User: The target is the heme-degrading monooxygenase HmoA from Variovorax.

Target sequence: MIKHIVMWKLRGETPEQRRQNAGQLAESFHSLRGRIPGLLHLEIGIDTSGVDYACDVVLYSEFASQADLEAYASHPEHLRVKREVGNLRIARHQVDYFTTRLAA

Starting nanobody: QVQLVESGGGLVQPGGSLRLSCAASGFPLNFEKASASGWFRQAPGQGLEAVAAIISTDGRIYYADSVKGRFTISRDNSKNTLYLQMNSLRAEDTAVYYCAAFRGYHSYDDDGDDYWGQGTLVTVSS

Backbone model:
């Protein structure tokens, strides 16, 4: 199982504008539920900390395999979402990793 | 430098057929080497809808449920052209149709390698 975690800073001059943009982004990504083969979990989190170095929003997702994650990147529903969210995203940070067992 | 140009839209009666074409030009865009390419549409006052796509990374062809059995996507590599054959057209197929190509970034939030045409209007009306 692959965890795919992406954080964005969003366009917006005020915190309210950025929160509104986060809501639009969340709606678009939530529309992927049930439409992407191998997508096991999808969550959008909106930052509550407000610190200067925080991103505005996080996508937390889980895929059954690396191949499923790669197929998602080119899936037409994902391409639709990329078009919908467009330039709302102005900075990106990402971690992908395999699920580890409890004792490392 | 890279251009996708749609053609073949127009006015057609319900039950009729149209064939949309999308010509790609500009190095390095090539539908044969794209990781995905396809057709999207937007009806007046509606959101964007994915209609049909060729997904080279897993070899599948995608169709929206609303068009399965009526629409066929195809590609002519010698002409670097993507097609959408639309049969048994209905009023609800009225929309601006866009072609798009994606060059295989693994990141879904990077727009750098996504190319979109300007669209062609299809009107299905008696």
């Amino acid at each position: 199982m692959i965890k795919h975690i992406v954080m964005w800073k969003l366009r917006g001059e005020t915190p309210e504008q950025r929160r509104q943009n986060a809501g639009q982004l969340a709606e678009s990504f939530h529309s992927l539920r049930g439409r992407i083969p191998g997508l096991l979990h999808l969550e959008i989190g909106i930052d509550t900390s407000g610190v200067d170095y925080a991103c505005d929003v996080v996508l937390y997702s889980e895929f059954a395999s690396q191949a499923d994650l790669e197929a998602y990147a080119s899936h037409p529903e994902h391409l639709r979402v990329k078009r919908e969210v467009g330039n709302l995203r102005i900075a990106r940070h990402q971690v992908d990793y395999f699920t580890t067992r409890l004792a490392a | 430098q890279v251009q996708l140009v749609e053609s073949g839209g127009g006015l057609v009666q319900p039950g009729g057929s149209l064939r949309l074409s999308c010509a790609a030009s500009g190095f390095p865009l090539n539908f044969e080497k794209a990781s995905a390419s396809g057709w999207f549409r937007q009806a007046p006052g509606q959101g964007l809808e994915a209609v049909a796509a060729i997904i080279s990374t897993d070899g599948r062809i995608y169709y929206a449920d609303s068009v399965k059995g009526r629409f066929t996507i195809s590609r002519d590599n010698s002409k670097n052209t993507l097609y959408l054959q639309m049969n048994s057209l209905r009023a609800e197929d009225t929309a601006v149709y866009y072609c798009a190509a994606f060059r295989g970034y693994h990141s879904y939030d990077d727009d750098g390698d996504d190319y979109w045409g300007q669209g062609t209007l299809v009107t299905v009306s008696s």

Model: The structures and outcomes described here are a model's predictions, plausible but untested by experiment.

User: What does A36→H + Y108→F do to the binder?

Model: The predicted effect is strongly negative, so the starting design remains the incumbent. Originally, A36 in CDR1 rests against target S74, and Y108 in CDR3 against target H4. The variant cannot be placed reliably on the target, so there are no new contacts to read, and this step cannot divide the blame.

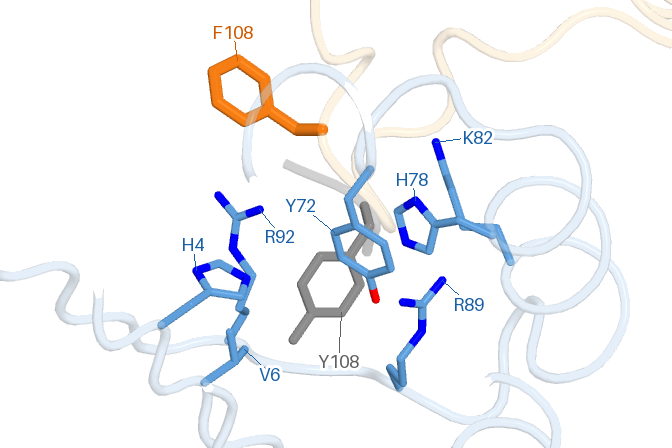
Y108→F laid onto the earlier pose near target H4, H78 and K82, with the old side chain gray, the new one orange and target residues blue. Throughout, dashed lines are the polar contacts of just the one model drawn; the text follows the consensus of the predictions, so the two can differ.

User: What about F102→L + Y105→R, both in CDR3?

Model: This pair has a positive predicted effect and is carried forward. F102 touches target S74 and L79, while the smaller leucine keeps only S74. Y105 grazes target A73, and arginine finds no lasting partner. Elsewhere, binder F40 gains contact with target P76 and binder Y108 hydrogen-bonds to target D96, although binder D110 and D111 lose their links to target K82 and R89. The loop may settle better overall, but neither edit can be credited alone.

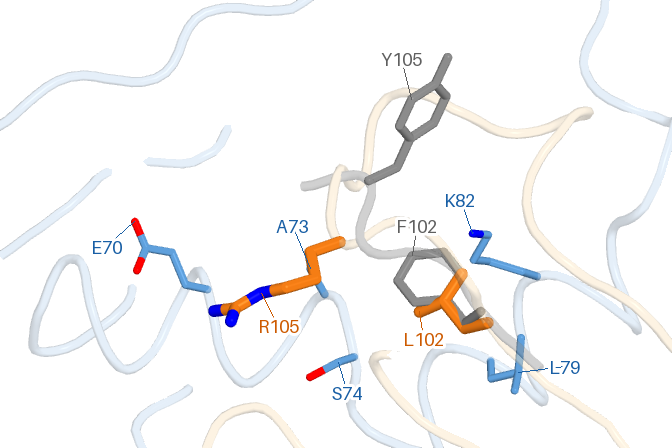
F102→L + Y105→R beside target A73, S74 and L79.

User: And A53→I in CDR2?

Model: The prediction is strongly negative, and alanine stays. A53 lies against target P76, whereas the isoleucine variant has no dependable pose. A larger, branched side chain probably does not fit so close to the proline ring.

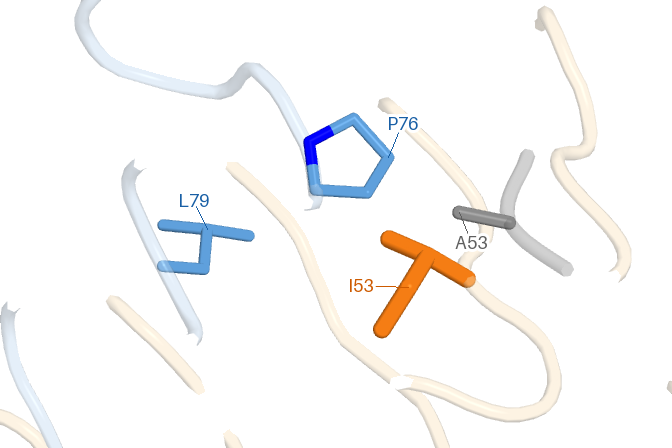
A53→I beside target P76 and L79.

User: How does Y62→T fare?

Model: Its predicted effect is strongly negative, leaving the incumbent in place. In CDR2, Y62 lies along target H75 and P76 and hydrogen-bonds to target E77. Threonine only brushes P76, and the bond from binder Y108 to target D96 also disappears. Threonine has a hydroxyl too, but apparently cannot replace the reach and broad face of the aromatic ring.

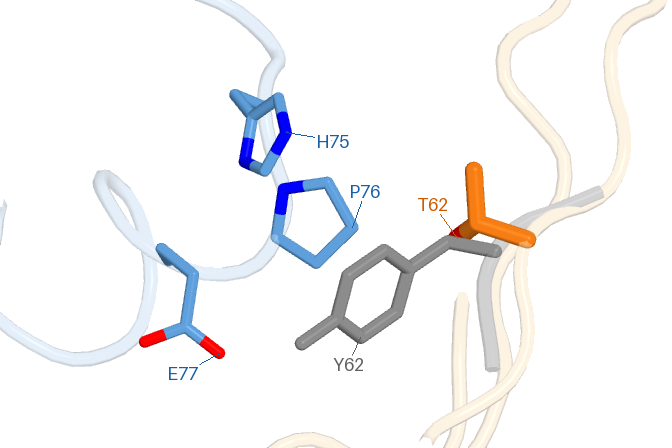
Y62→T with target H75, P76 and E77.

User: What happens with A100→F + D114→M in CDR3?

Model: The predicted effect is negative, so both are dropped. Phenylalanine reaches target L79, where A100 has no stable contact. Methionine preserves the packing of D114 against L79 but, being uncharged, loses its salt bridge to target K82. Other binder contacts with target S74, P76 and D96 go too. The extra hydrophobic contact seems not to repay these losses.

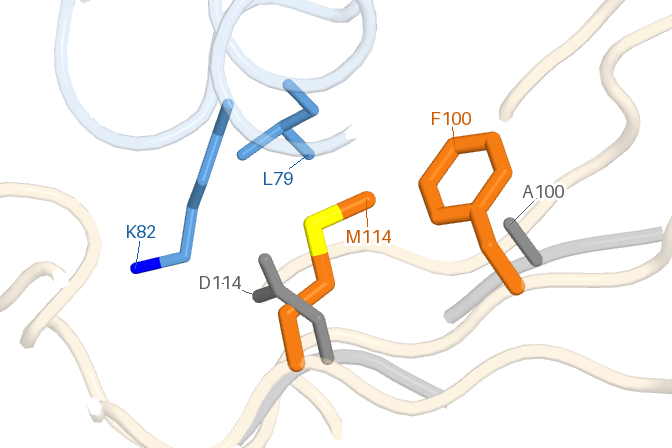
A100→F + D114→M near target L79 and K82.

User: Suppose the step is F31→D + Y108→K.

Model: It comes out about neutral in the prediction, and the incumbent holds. Neither residue at CDR1 position 31 engages the target steadily. Y108 contacts target Q94 and hydrogen-bonds to D96, while lysine merely skims target R92. Binder G112 gains a backbone hydrogen bond to target K82, but binder D114 loses its salt bridge there and binder L102 leaves target S74. These changes may roughly cancel.

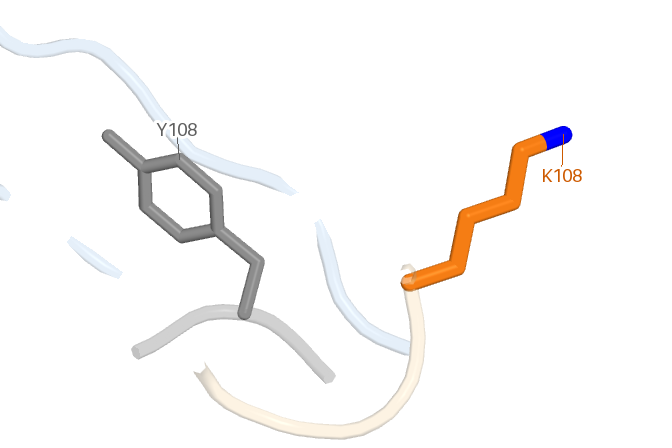
Y108→K with the old binder laid onto the new pose and no target residue near enough to draw.

User: What comes of I55→A + S107→D?

Model: The predicted effect is essentially neutral, and neither is kept. Shortening I55 in CDR2 removes its contact with target P76. In CDR3, position 107 trades faint contact with target H4 and A73 for faint contact with Q94, and binder Y108 loses its bond to target D96. The contacts do not explain why these losses cost so little.

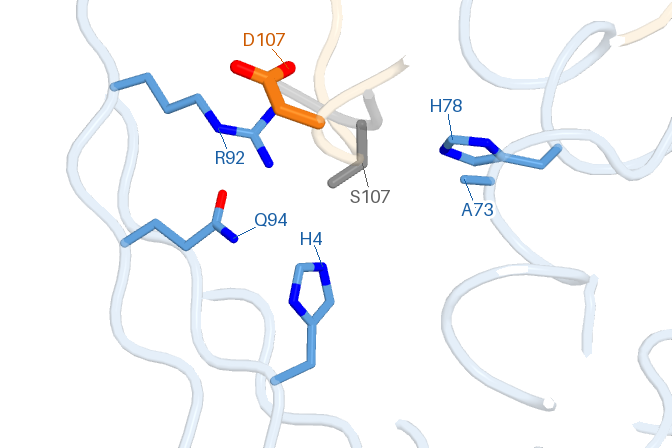
S107→D among target H4, A73 and Q94.

User: And S35→G in CDR1?

Model: Neutral is again the prediction, so serine stays. Both residues only graze target S74, leaving little to lose with the side chain. The hydrogen bond between binder Y108 and target D96 vanishes here too, which suggests it contributes little.

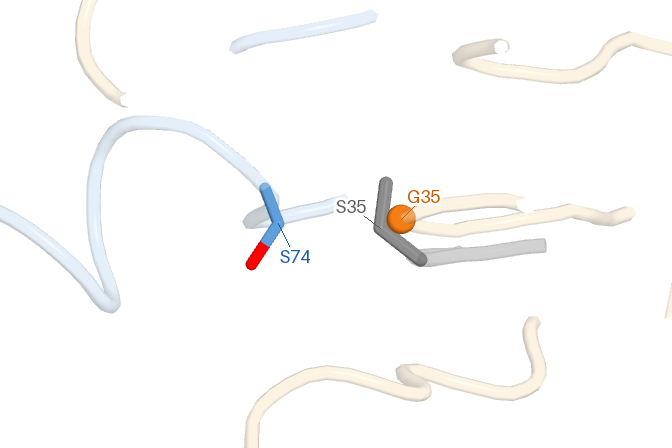
S35→G beside target S74.

User: What does A36→H do on its own?

Model: It has a negative predicted effect and is set aside. Where alanine sits against target S74, histidine hydrogen-bonds to that residue's backbone and reaches target L79. Binder D110 regains its backbone bond to target K82, but binder D114 loses its salt bridge and Y108 its hydrogen bond. The larger ring may displace CDR3. It could also have contributed to the first step's result, although that was a different background.

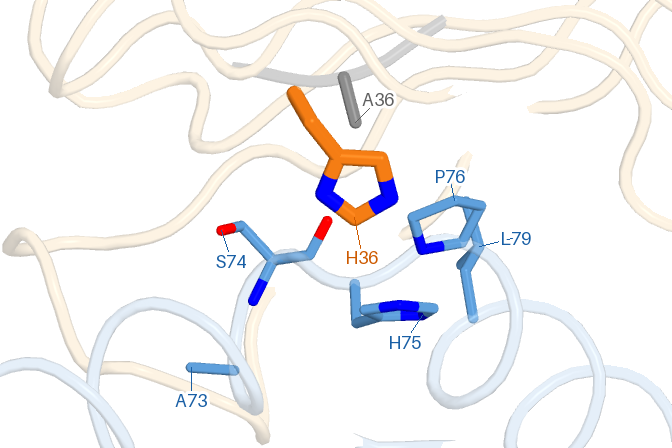
A36→H near target S74, P76 and L79.

User: How about R105→L + D114→G?

Model: Together they are predicted to be negative, and the incumbent is unchanged. Position 105 has no stable target contact either way. Glycine gives up both the packing of D114 against target L79 and its salt bridge to K82, while binder L102 slips off target S74. Losing the aspartate is the likelier cause, though it is not isolated.

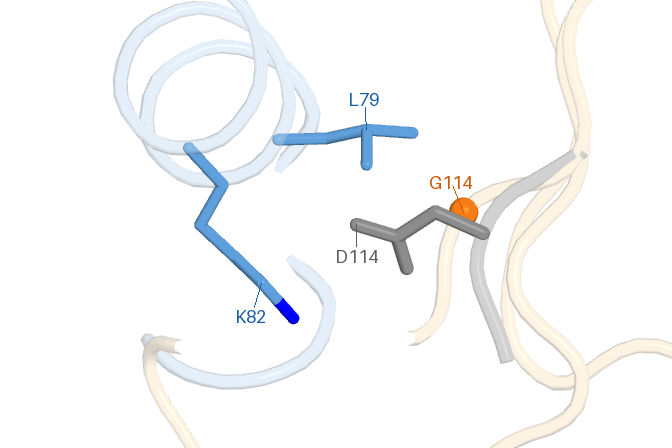
D114→G with target L79 and K82.

User: What does Y62→T + L102→F give?

Model: A strongly negative predicted effect, so neither is adopted. Threonine again reduces the tyrosine's contacts with target H75, P76 and E77 to a light touch on P76. The restored F102 meets target L79 instead of S74. Since Y62→T alone is similarly damaging, it probably accounts for most of this.

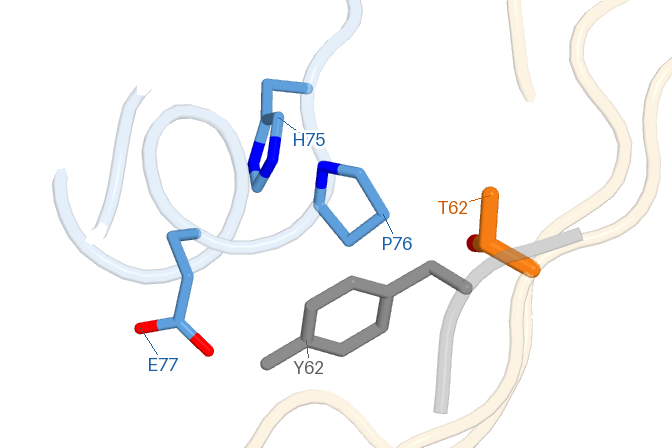
Y62→T facing target H75, P76 and E77.

User: What about S35→K?

Model: Here the predicted effect is strongly positive, and the variant becomes the incumbent. Lysine packs against target S74, which serine hardly reaches. In CDR3, binder D111 gains packing and a salt bridge with target R92, binder D114 exchanges its salt bridge to target K82 for packing, and binder Y108 releases target D96. Lysine forms no salt bridge itself, so its long chain, or an indirect shift of CDR3, may supply the benefit.

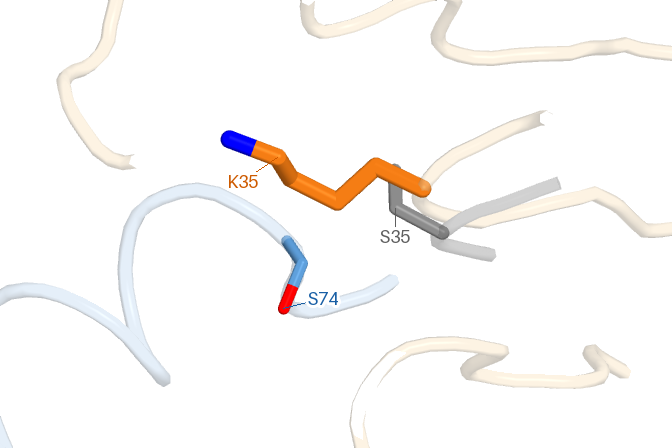
S35→K next to target S74.

User: And K35→Y + S107→K?

Model: That step is negative in the prediction, so K35 and S107 remain. Tyrosine only brushes target S74, loosening the contact that lysine makes. Position 107 lies against target E70 with either side chain, and the added positive charge yields no salt bridge. A rigid ring may suit position 35 less well, but the edits are not separated.

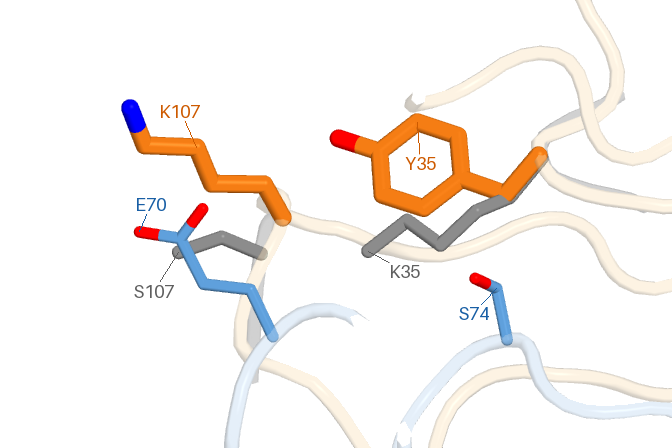
K35→Y + S107→K with target E70 and S74.

User: How does D110→E in CDR3 turn out?

Model: The predicted effect is positive, and E110 joins the incumbent. Aspartate and glutamate both make a backbone hydrogen bond to target K82 in this background, so the local contact does not explain the gain. Binder L102 now also reaches target L79, hinting that a longer side chain of the same charge lets the loop sit differently.

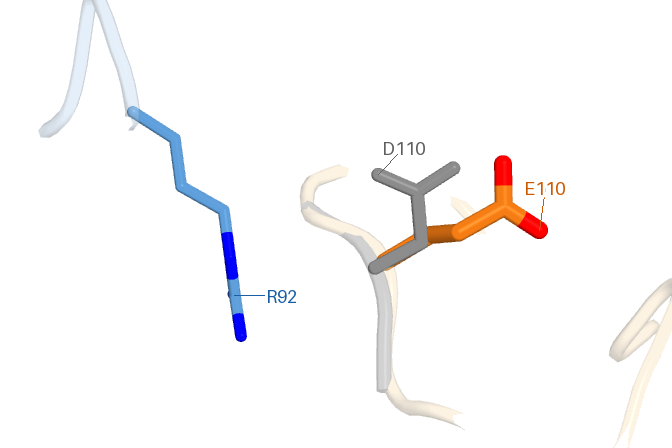
D110→E near target R92.

User: What happens with D113→N, in the same loop?

Model: The prediction turns strongly negative, and aspartate is retained. D113 forms a salt bridge with target K82, while asparagine holds no steady contact. Binder D109 also loses its packing against target H78 and its salt bridge to K82, and binder I55 leaves target P76. Binder D114 picks up a bridge to K82 without rescuing the design. As asparagine is nearly the same size, charge is probably what matters.

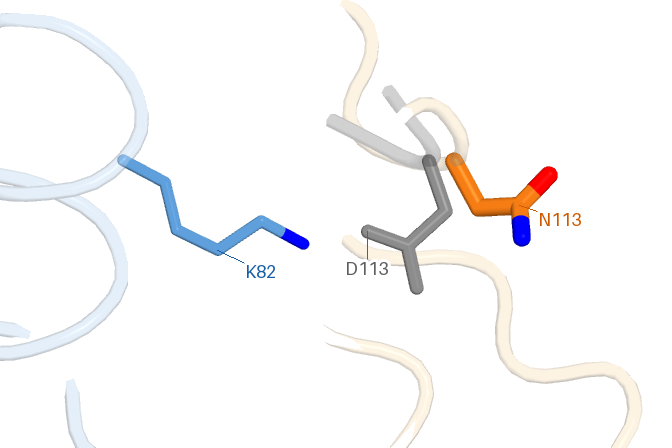
D113→N beside target K82.

User: What is the effect of K35→Q + A100→F?

Model: It is predicted to be strongly negative, so both are discarded. Glutamine packs against target S74, which K35 only grazes in this incumbent, and phenylalanine presses on target L79, which A100 scarcely meets. Binder Y108 also gains target L69. However, binder A50 and A53 come away from target P76, and binder D114 from L79. Both variants containing F100 lose ground, so its bulk may pry the surfaces apart, though it is never tested alone.

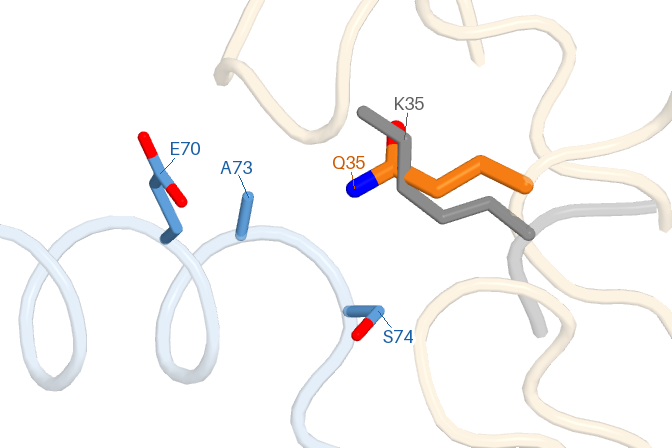
K35→Q near target E70, A73 and S74.

User: And D113→S?

Model: Its predicted effect is strongly negative, and D113 stays. Serine loses the salt bridge to target K82 and finds no stable replacement. Binder L102, Y108 and D109 lose contacts with target L79, Q66 and H78, respectively. Binder Y62 gains target H75, and binder D114 again bridges to K82, without making up the loss. Two uncharged replacements now point to a need for negative charge here.

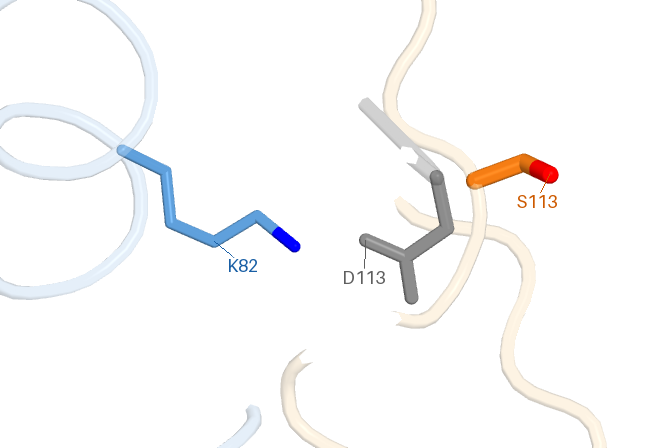
D113→S beside target K82.

User: Which design is best overall?

Model: The incumbent carrying S35→K + F102→L + Y105→R + D110→E. Relative to the start, the predicted effect is strongly positive, and the interface is modelled with confidence.

Final sequence: QVQLVESGGGLVQPGGSLRLSCAASGFPLNFEKAKASGWFRQAPGQGLEAVAAIISTDGRIYYADSVKGRFTISRDNSKNTLYLQMNSLRAEDTAVYYCAALRGRHSYDEDGDDYWGQGTLVTVSS

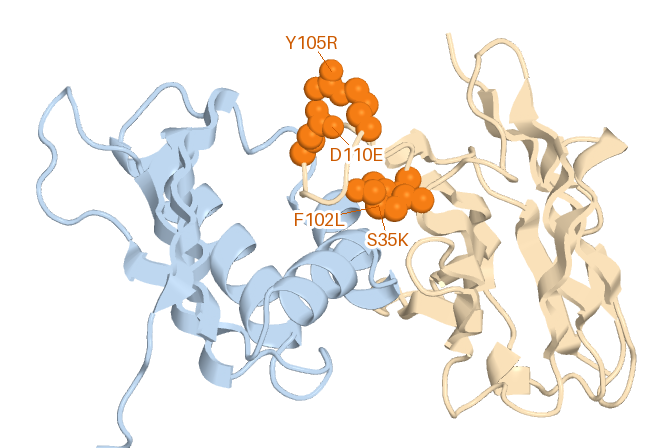
The whole final complex, with the target pale blue, the binder pale orange and side chains that differ from the start as orange spheres.

User: What does this target want from a binder?

Model: The predictions favor a close fit along the target's helical surface from S74 to R83. Binder A36 meets target S74, binder A50 and A53 sit against target P76, and binder Y62 covers P76 while hydrogen-bonding to E77. Binder L102 and the framework residues F40, L48 and W116 add packing across target L79, R80 and R83, although the framework is untested. Lysine is the favored residue among those tried at binder position 35.

They also favor an acidic CDR3 facing target K82, R89 and R92. Binder D109, D111 and D113 supply the salt bridges, with D113 the best supported, and glutamate is preferred to aspartate at 110.

They argue against bulk at binder positions 36 and 53, shrinking Y62 and neutralizing D113. Less certainly, they disfavor enlarging A100 or replacing D114. A new local contact can come at the expense of several others, so each edit is best judged across the whole modelled interface.